# Reading a nanobody's interface with elongation factor 1-beta

The target is elongation factor 1-beta from Thermoprotei, or possibly one domain of it: MARVAVLIRVLPEDAELKPEELKNRIAEKLPQKYQIAQYQAEPIAFGLEALRMVIFMPEETEGGTEELETIIQSVPGVSQLDVLNVTRLQE

The starting binder is a 118-residue nanobody: EVQLVESGGGVVQPGGSLRLSCAASGFTISTGPMYWYRQAAGIERELIATILTDGTAHYVDSVKGRFTISRDNSENTMYLQMNSLRAEDTGLYYCARIDYLEGVSKYWGQGTLVTVSS

A model of the two together, with the target as the first chain:
């Protein structure tokens, strides 16, 4: 089954909410078909960090990334999310 | 600054076992997926095993049940335990890191040779 890597940037509502905690909240809500493969803090300004995540998902998912985006947007503490790139896994 | 160094290859008889190591420097192996590839003479490299950040492993059918990928995060080292080796397993074995965080970045080791012959 072909899979894609979806690169997502997530901004917290509150600068006190750090990327690791935001990642954990997202992980709790993700269905099994969406796997967080990588994540990293992205410095925006002093003390303010966004969460960059790479999520592996099936390429043939109905609606593309729409369900994934809806789930992440529903997570408490998420202000904004942007899908930055979708790439087939380079296996 | 990123380096991957494979070791543990050698000559073994069919049915034998080898354990390959991949020592990483310049990055932390647990922060993203790590891979084992192999390449027989005259053939393109093929992916054989993947380990994800959460420790989940994936294998191609030709090695499933015989090979086990693992890692030791304290040593920043990945392993490939190869059991029940066959002549068709002969080749150069590479570890790799493929990151998707800032475009696609691929990092390869220089490889370690595995020869399975009577």
């Amino acid at each position: 089954m072909a899979r894609v890597a979806v690169l997502i940037r997530v901004l917290p509502e509150d600068a006190e909410l750090k990327p690791e905690e935001l990642k954990n909240r997202i992980a709790e809500k993700l269905p099994q078909k969406y796997q967080i493969a990588q994540y990293q803090a992205e410095p925006i300004a002093f003390g303010l960090e966004a969460l960059r995540m790479v999520i592996f998902m099936p390429e043939e998912t109905e609606g593309g990334t729409e369900e994934l985006e809806t789930i992440i947007q529903s997570v408490p503490g998420v202000s904004q999310l942007d899908v930055l790139n979708v790439t087939r896994l380079q296996e | 600054e990123v380096q991957l160094v494979e070791s543990g290859g050698g000559v073994v008889q069919p049915g034998g076992s080898l354990r390959l190591s991949c020592a990483a420097s310049g990055f932390t192996i647990s922060t993203g997926p790590m891979y084992w590839y192999r390449q027989a003479a005259g053939i393109e490299r093929e992916l054989i095993a993947t380990i994800l950040t959460d420790g989940t492993a994936h294998y191609v059918d030709s090695v499933k049940g015989r090979f086990t990928i693992s890692r030791d995060n304290s040593e920043n080292t990945m392993y490939l335990q190869m059991n029940s080796l066959r002549a068709e397993d002969t080749g150069l074995y590479y570890c790799a890191r493929i990151d998707y965080l800032e475009g696609v970045s691929k990092y390869w080791g220089q490889g370690t040779l595995v020869t399975v012959s009577s």

The site runs across the target's strands, from the Q35–Q40 stretch over a hydrophobic patch around V54 and F56, and out to the C-terminal L89, Q90 and E91. The nanobody reaches it with all three CDR loops and a little framework. Numbering is sequential along each chain and follows no antibody scheme. All structures and effects on binding here are computed, not measured.

## L101→Q

From what the model says, L101→Q likely weakens binding severely. In CDR3, L101 lies against target Q38, Q40 and V54, and its backbone hydrogen-bonds to target R52. With glutamine, the binder cannot be placed reliably, which suggests that this spot needs a nonpolar side chain. Leucine stays.

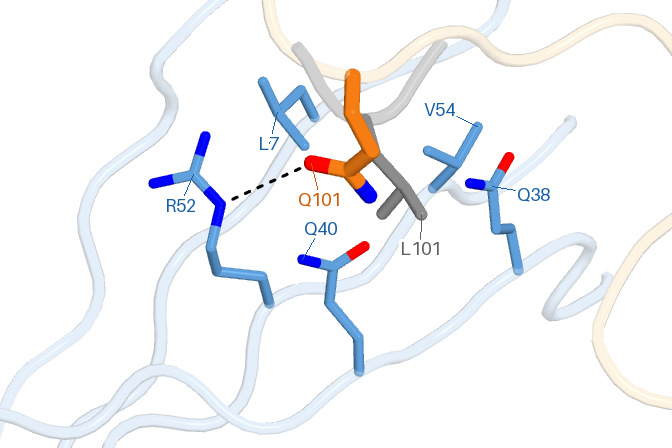
L101→Q, with the old side chain in gray, the new one in orange, and target L7, Q38, Q40, R52 and V54 in blue. These views use one predicted model apiece and draw its polar contacts as dashes; only those that persist from model to model count as bonds in the text.

## E102→D

The prediction for E102→D is essentially unchanged binding. E102 in CDR3 only grazes target R52, and the shorter aspartate makes no lasting contact. The binder shifts, gaining contacts with target L89 and losing some with Q90, perhaps an even trade. The change is not kept.

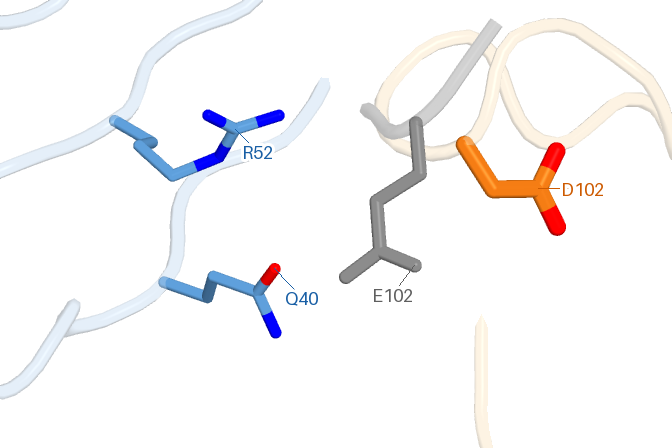
E102→D beside target Q40 and R52.

## R97→H

For R97→H, the computed verdict is an improved binder. Either side chain at this CDR3 position merely brushes target Q38, so the benefit is probably indirect. Binder T31 gains a backbone hydrogen bond with target Y39, and binder T53 settles against target I36 and A37, although binder P33 leaves target F56. This becomes the best design so far.

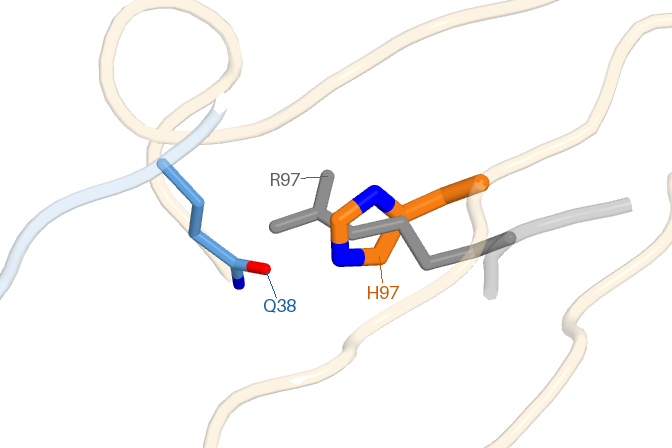
R97→H beside target Q38.

## T53→Y

T53→Y is predicted to be a step back from the best design so far. In CDR2, tyrosine keeps threonine's contacts with target I36, A37 and Y39 and adds K23. However, binder T31 loses its backbone bond to target Y39, and binder Y35 comes off target E91. The large ring may be accommodated at its neighbours' expense, and it is not kept.

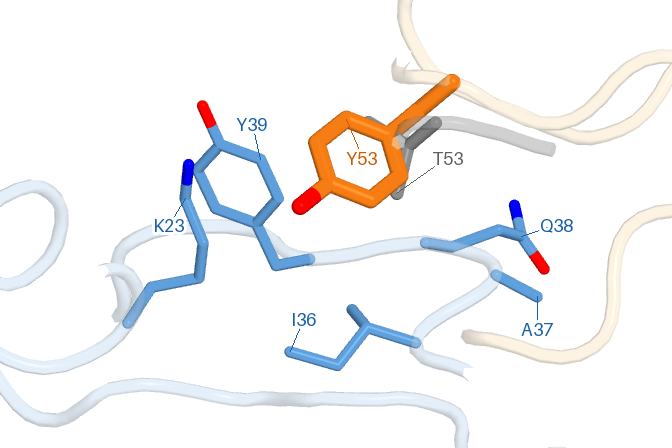
T53→Y with target K23 and I36 through Y39.

## L101→Q with H97 present

The L101→Q variant is expected to bind far less readily than the best design so far. Leucine's contacts with target Q38, Q40, V54 and R52 again give way to an uncertain placement, so H97 does not appear to make up for a polar residue here.

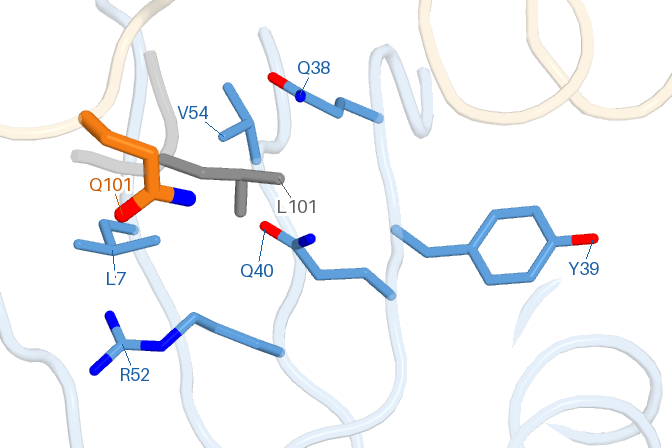
L101→Q among target L7, Q38, Y39, Q40, R52 and V54.

## L52→D

According to the structural model, L52→D decreases binding. L52 in CDR2 covers target Q35, A37 and F56, whereas aspartate forms a salt bridge with target R3. Other contacts rearrange, and the backbone bond from binder T31 to target Y39 goes. The ion pair apparently cannot repay the lost packing, so leucine stays.

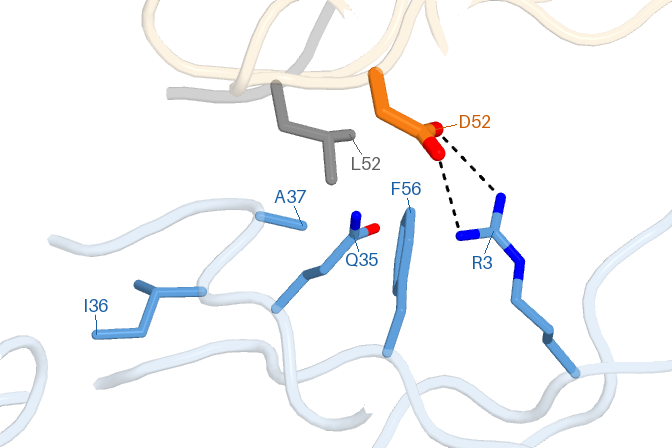
L52→D with target R3, Q35, I36, A37 and F56.

## T31→R

Going by the model, T31→R likely has little effect on binding. This CDR1 position bonds to target Y39 through its backbone, which arginine can do too. Arginine also leans on Y39, without evident benefit, and the design keeps threonine.

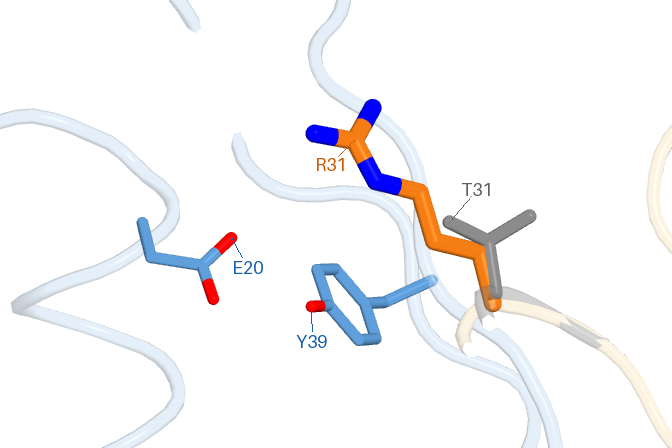
T31→R near target E20 and Y39.

## Y100→L

The calculation for Y100→L suggests much poorer binding. Y100 in CDR3 spans target A5, V54, F56, T87 and L89, and hydrogen-bonds to target Q38 and the backbone of Q90. With leucine, no trustworthy binding arrangement emerges, plausibly because it is too small to fill the patch. Tyrosine stays.

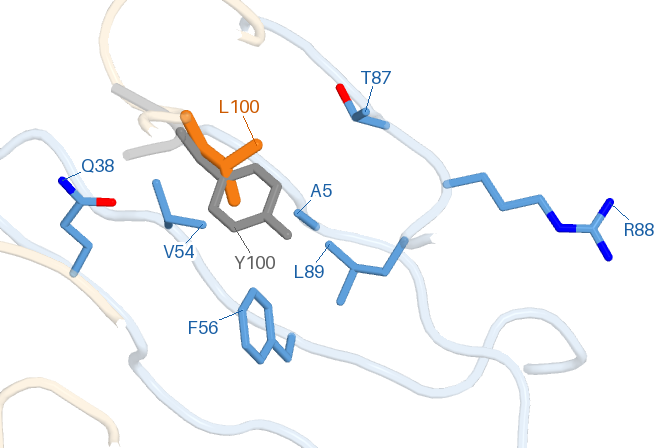
Y100→L with target A5, Q38, V54, F56 and T87 through L89.

## A57→I

A57→I comes out of the computation as a greatly improved binder. Neither residue at this CDR2 position holds a contact with the target. Nearby, though, binder D54 now rests on target I36 and makes two hydrogen bonds to its backbone, while binder I98 leaves target Q90. The bulkier, β-branched isoleucine may brace CDR2 in a shape that suits the target strand. The best design so far now carries H97 and I57.

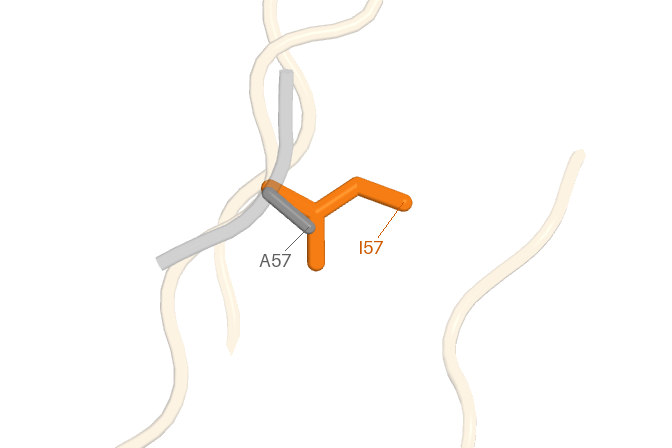
A57→I, with no target residue close enough to be drawn.

## D99→N

D99→N is predicted to be level with the best design so far. Both acid and amide hydrogen-bond from CDR3 to target Q38, so the charge seems dispensable. Binder L101 picks up a contact with target R52, but the change is not carried forward.

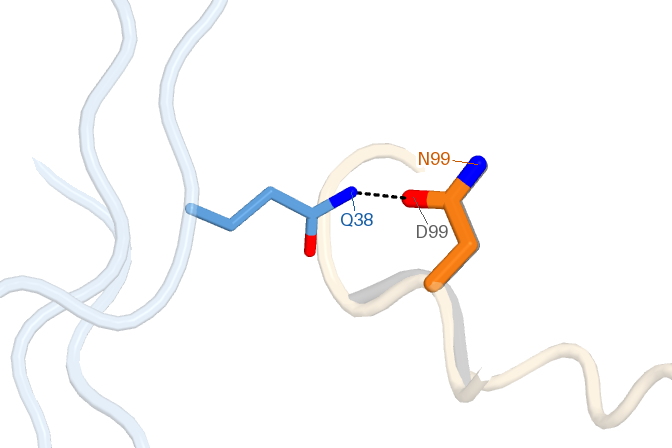
D99→N beside target Q38.

## Y100→H

The Y100→H variant is modelled as binding much less readily. Histidine keeps the backbone bond to target Q38 and still touches A5, V54 and F56, but misses T87, L89 and the bond to Q90. Binder Y35, V104 and K106 also lose contacts with the target's tail. Tyrosine's length and hydroxyl probably help hold that tail in place, and it is retained.

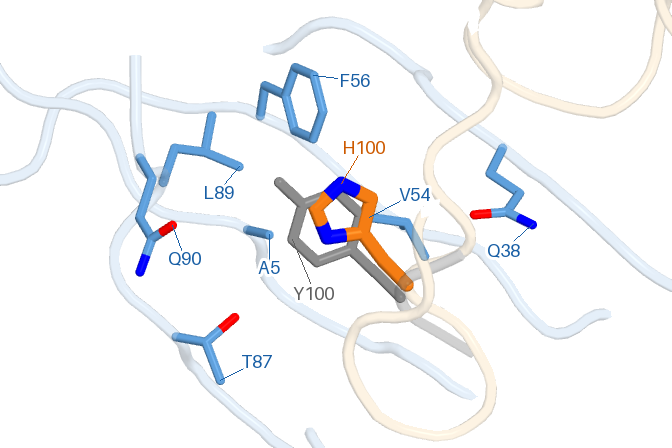
Y100→H with target A5, Q38, V54, F56, T87, L89 and Q90.

## Y100→L with I57 present

In the structural model, Y100→L again reduces binding sharply. This time there is a pose to inspect: leucine keeps the backbone bond to target Q38 but covers only V54 and F56. The same tail contacts disappear as with histidine, suggesting that neither a smaller ring nor hydrophobicity alone can replace tyrosine.

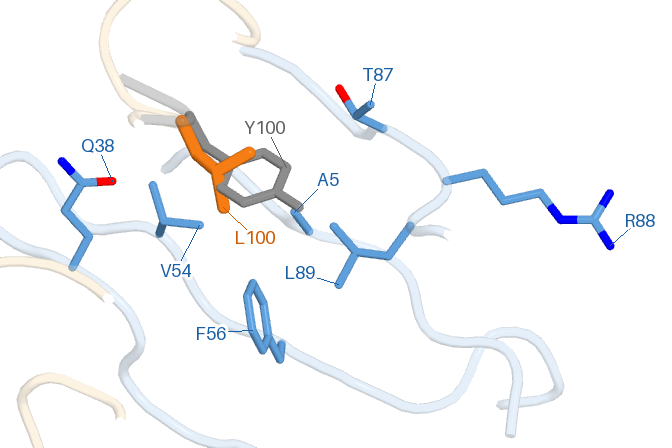
Y100→L among target A5, Q38, V54, F56, T87, R88 and L89.

## T31→I

From what the model says, T31→I likely diminishes binding. Isoleucine, like threonine in this design, lies against target Y39 and bonds to it backbone to backbone, so the contacts do not explain the loss. Threonine stays.

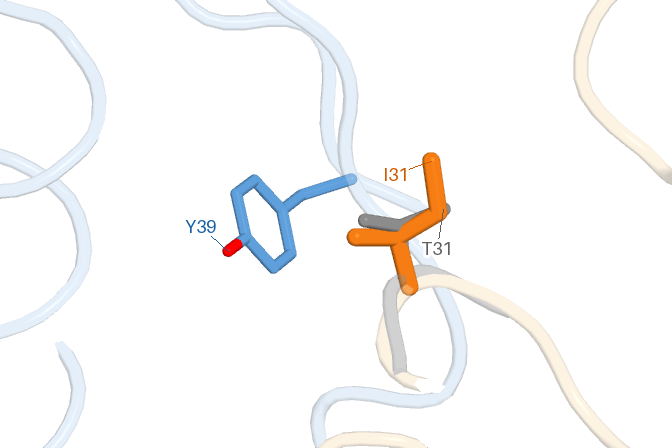
T31→I beside target Y39.

## K106→L

The prediction for K106→L points to far poorer binding. K106 in CDR3 runs alongside target Q90 and hydrogen-bonds to its backbone. Leucine, shorter and without a side-chain donor, keeps neither contact, and binder Y35 slips off target E91. Lysine appears to help fasten the target's tail, and it stays.

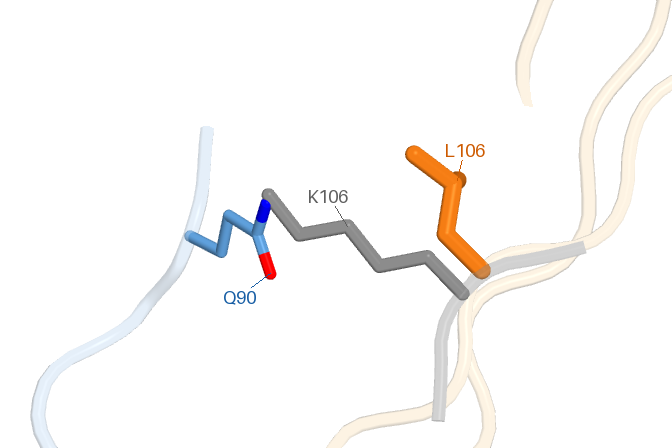
K106→L beside target Q90.

## L52→K

For L52→K, the computed verdict is a badly impaired binder. Lysine gives up target A37 and F56 and scarcely reaches Q35. Binder T53 gains a hydrogen bond to target A37, but binder P33 leaves target Q38, and binder Y35 and L47 leave target E91. Since both charges fare worse, this position probably needs to be nonpolar, and leucine is kept.

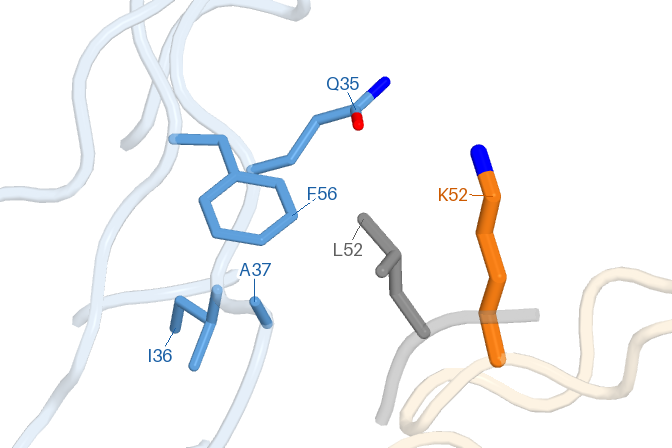
L52→K with target Q35, I36, A37 and F56.

## Y35→G

Y35→G is a large predicted regression from the best design so far. Removing this CDR1 ring ends its contact with target E91, and binder L47 loses E91 too. Contacts from binder P33 and T53 reshuffle around target A37 and Q38. The ring may both support the target's tail and steady the binder's own surface, which flexible glycine would do poorly. Tyrosine stays.

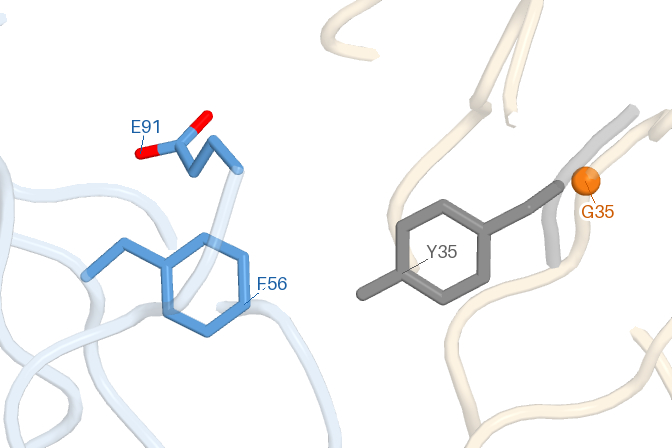
Y35→G with target F56 and E91.

## T53→A

The T53→A variant is expected to bind more readily than the best design so far. Alanine gives up packing against target I36, A37 and Q38, yet keeps the backbone bond to A37 and the contact with Y39. Given that tyrosine fares worse here, a small side chain may let the two backbones meet more comfortably. A53 is carried forward with H97 and I57.

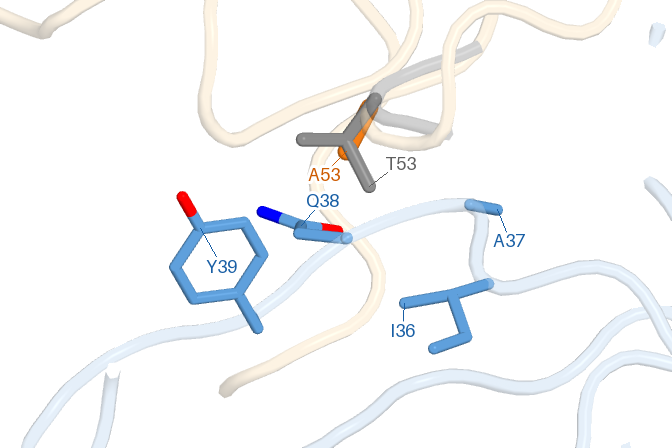
T53→A with target I36 through Y39.

## H58→Q

According to the structural model, H58→Q leaves binding about where it is. H58 in CDR2 has no persistent partner on the target, and glutamine only skims target R3 and Q35, as fits a position at the rim. The change is not kept.

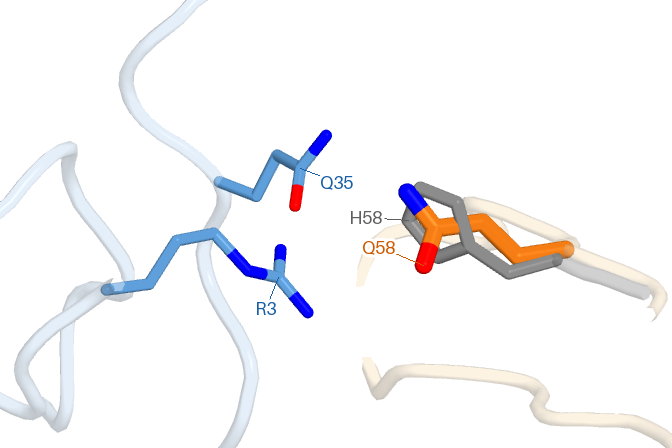
H58→Q near target R3 and Q35.

## The resulting design

The best design overall combines R97→H, A57→I and T53→A: EVQLVESGGGVVQPGGSLRLSCAASGFTISTGPMYWYRQAAGIERELIATILADGTIHYVDSVKGRFTISRDNSENTMYLQMNSLRAEDTGLYYCAHIDYLEGVSKYWGQGTLVTVSS

It is predicted to bind far better than the starting nanobody, and its interface is modelled with confidence.

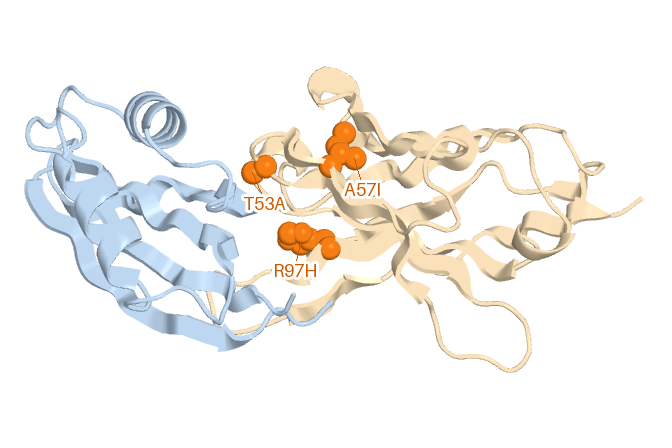
The whole final complex, with the target in pale blue, the binder in pale orange and the side chains that differ from the start as orange spheres.

## What this target wants from a binder

The predictions favor a CDR3 that covers the target's hydrophobic patch and holds its tail. That means tyrosine at binder position 100, reaching from target V54 and F56 to the Q90 backbone, and leucine at 101 against target Q38, Q40 and V54. A long hydrogen-bond donor at binder 106 and a ring at binder 35 appear to secure target Q90 and E91.

Along target I36–Y39, they favor backbone hydrogen bonds from binder positions 31, 53 and 54, with a small side chain at 53 and a nonpolar one at 52. Binder I57 and H97 seem to help indirectly, so positions with little or no target contact deserve attention. Binder positions 58, 99 and 102 tolerate the mild changes tried.

The changes to avoid in the binder, on these predictions, are a charge at 52, bulk at 53, isoleucine at 31, glycine at 35, a smaller residue at 100, a polar one at 101 and loss of the donor at 106.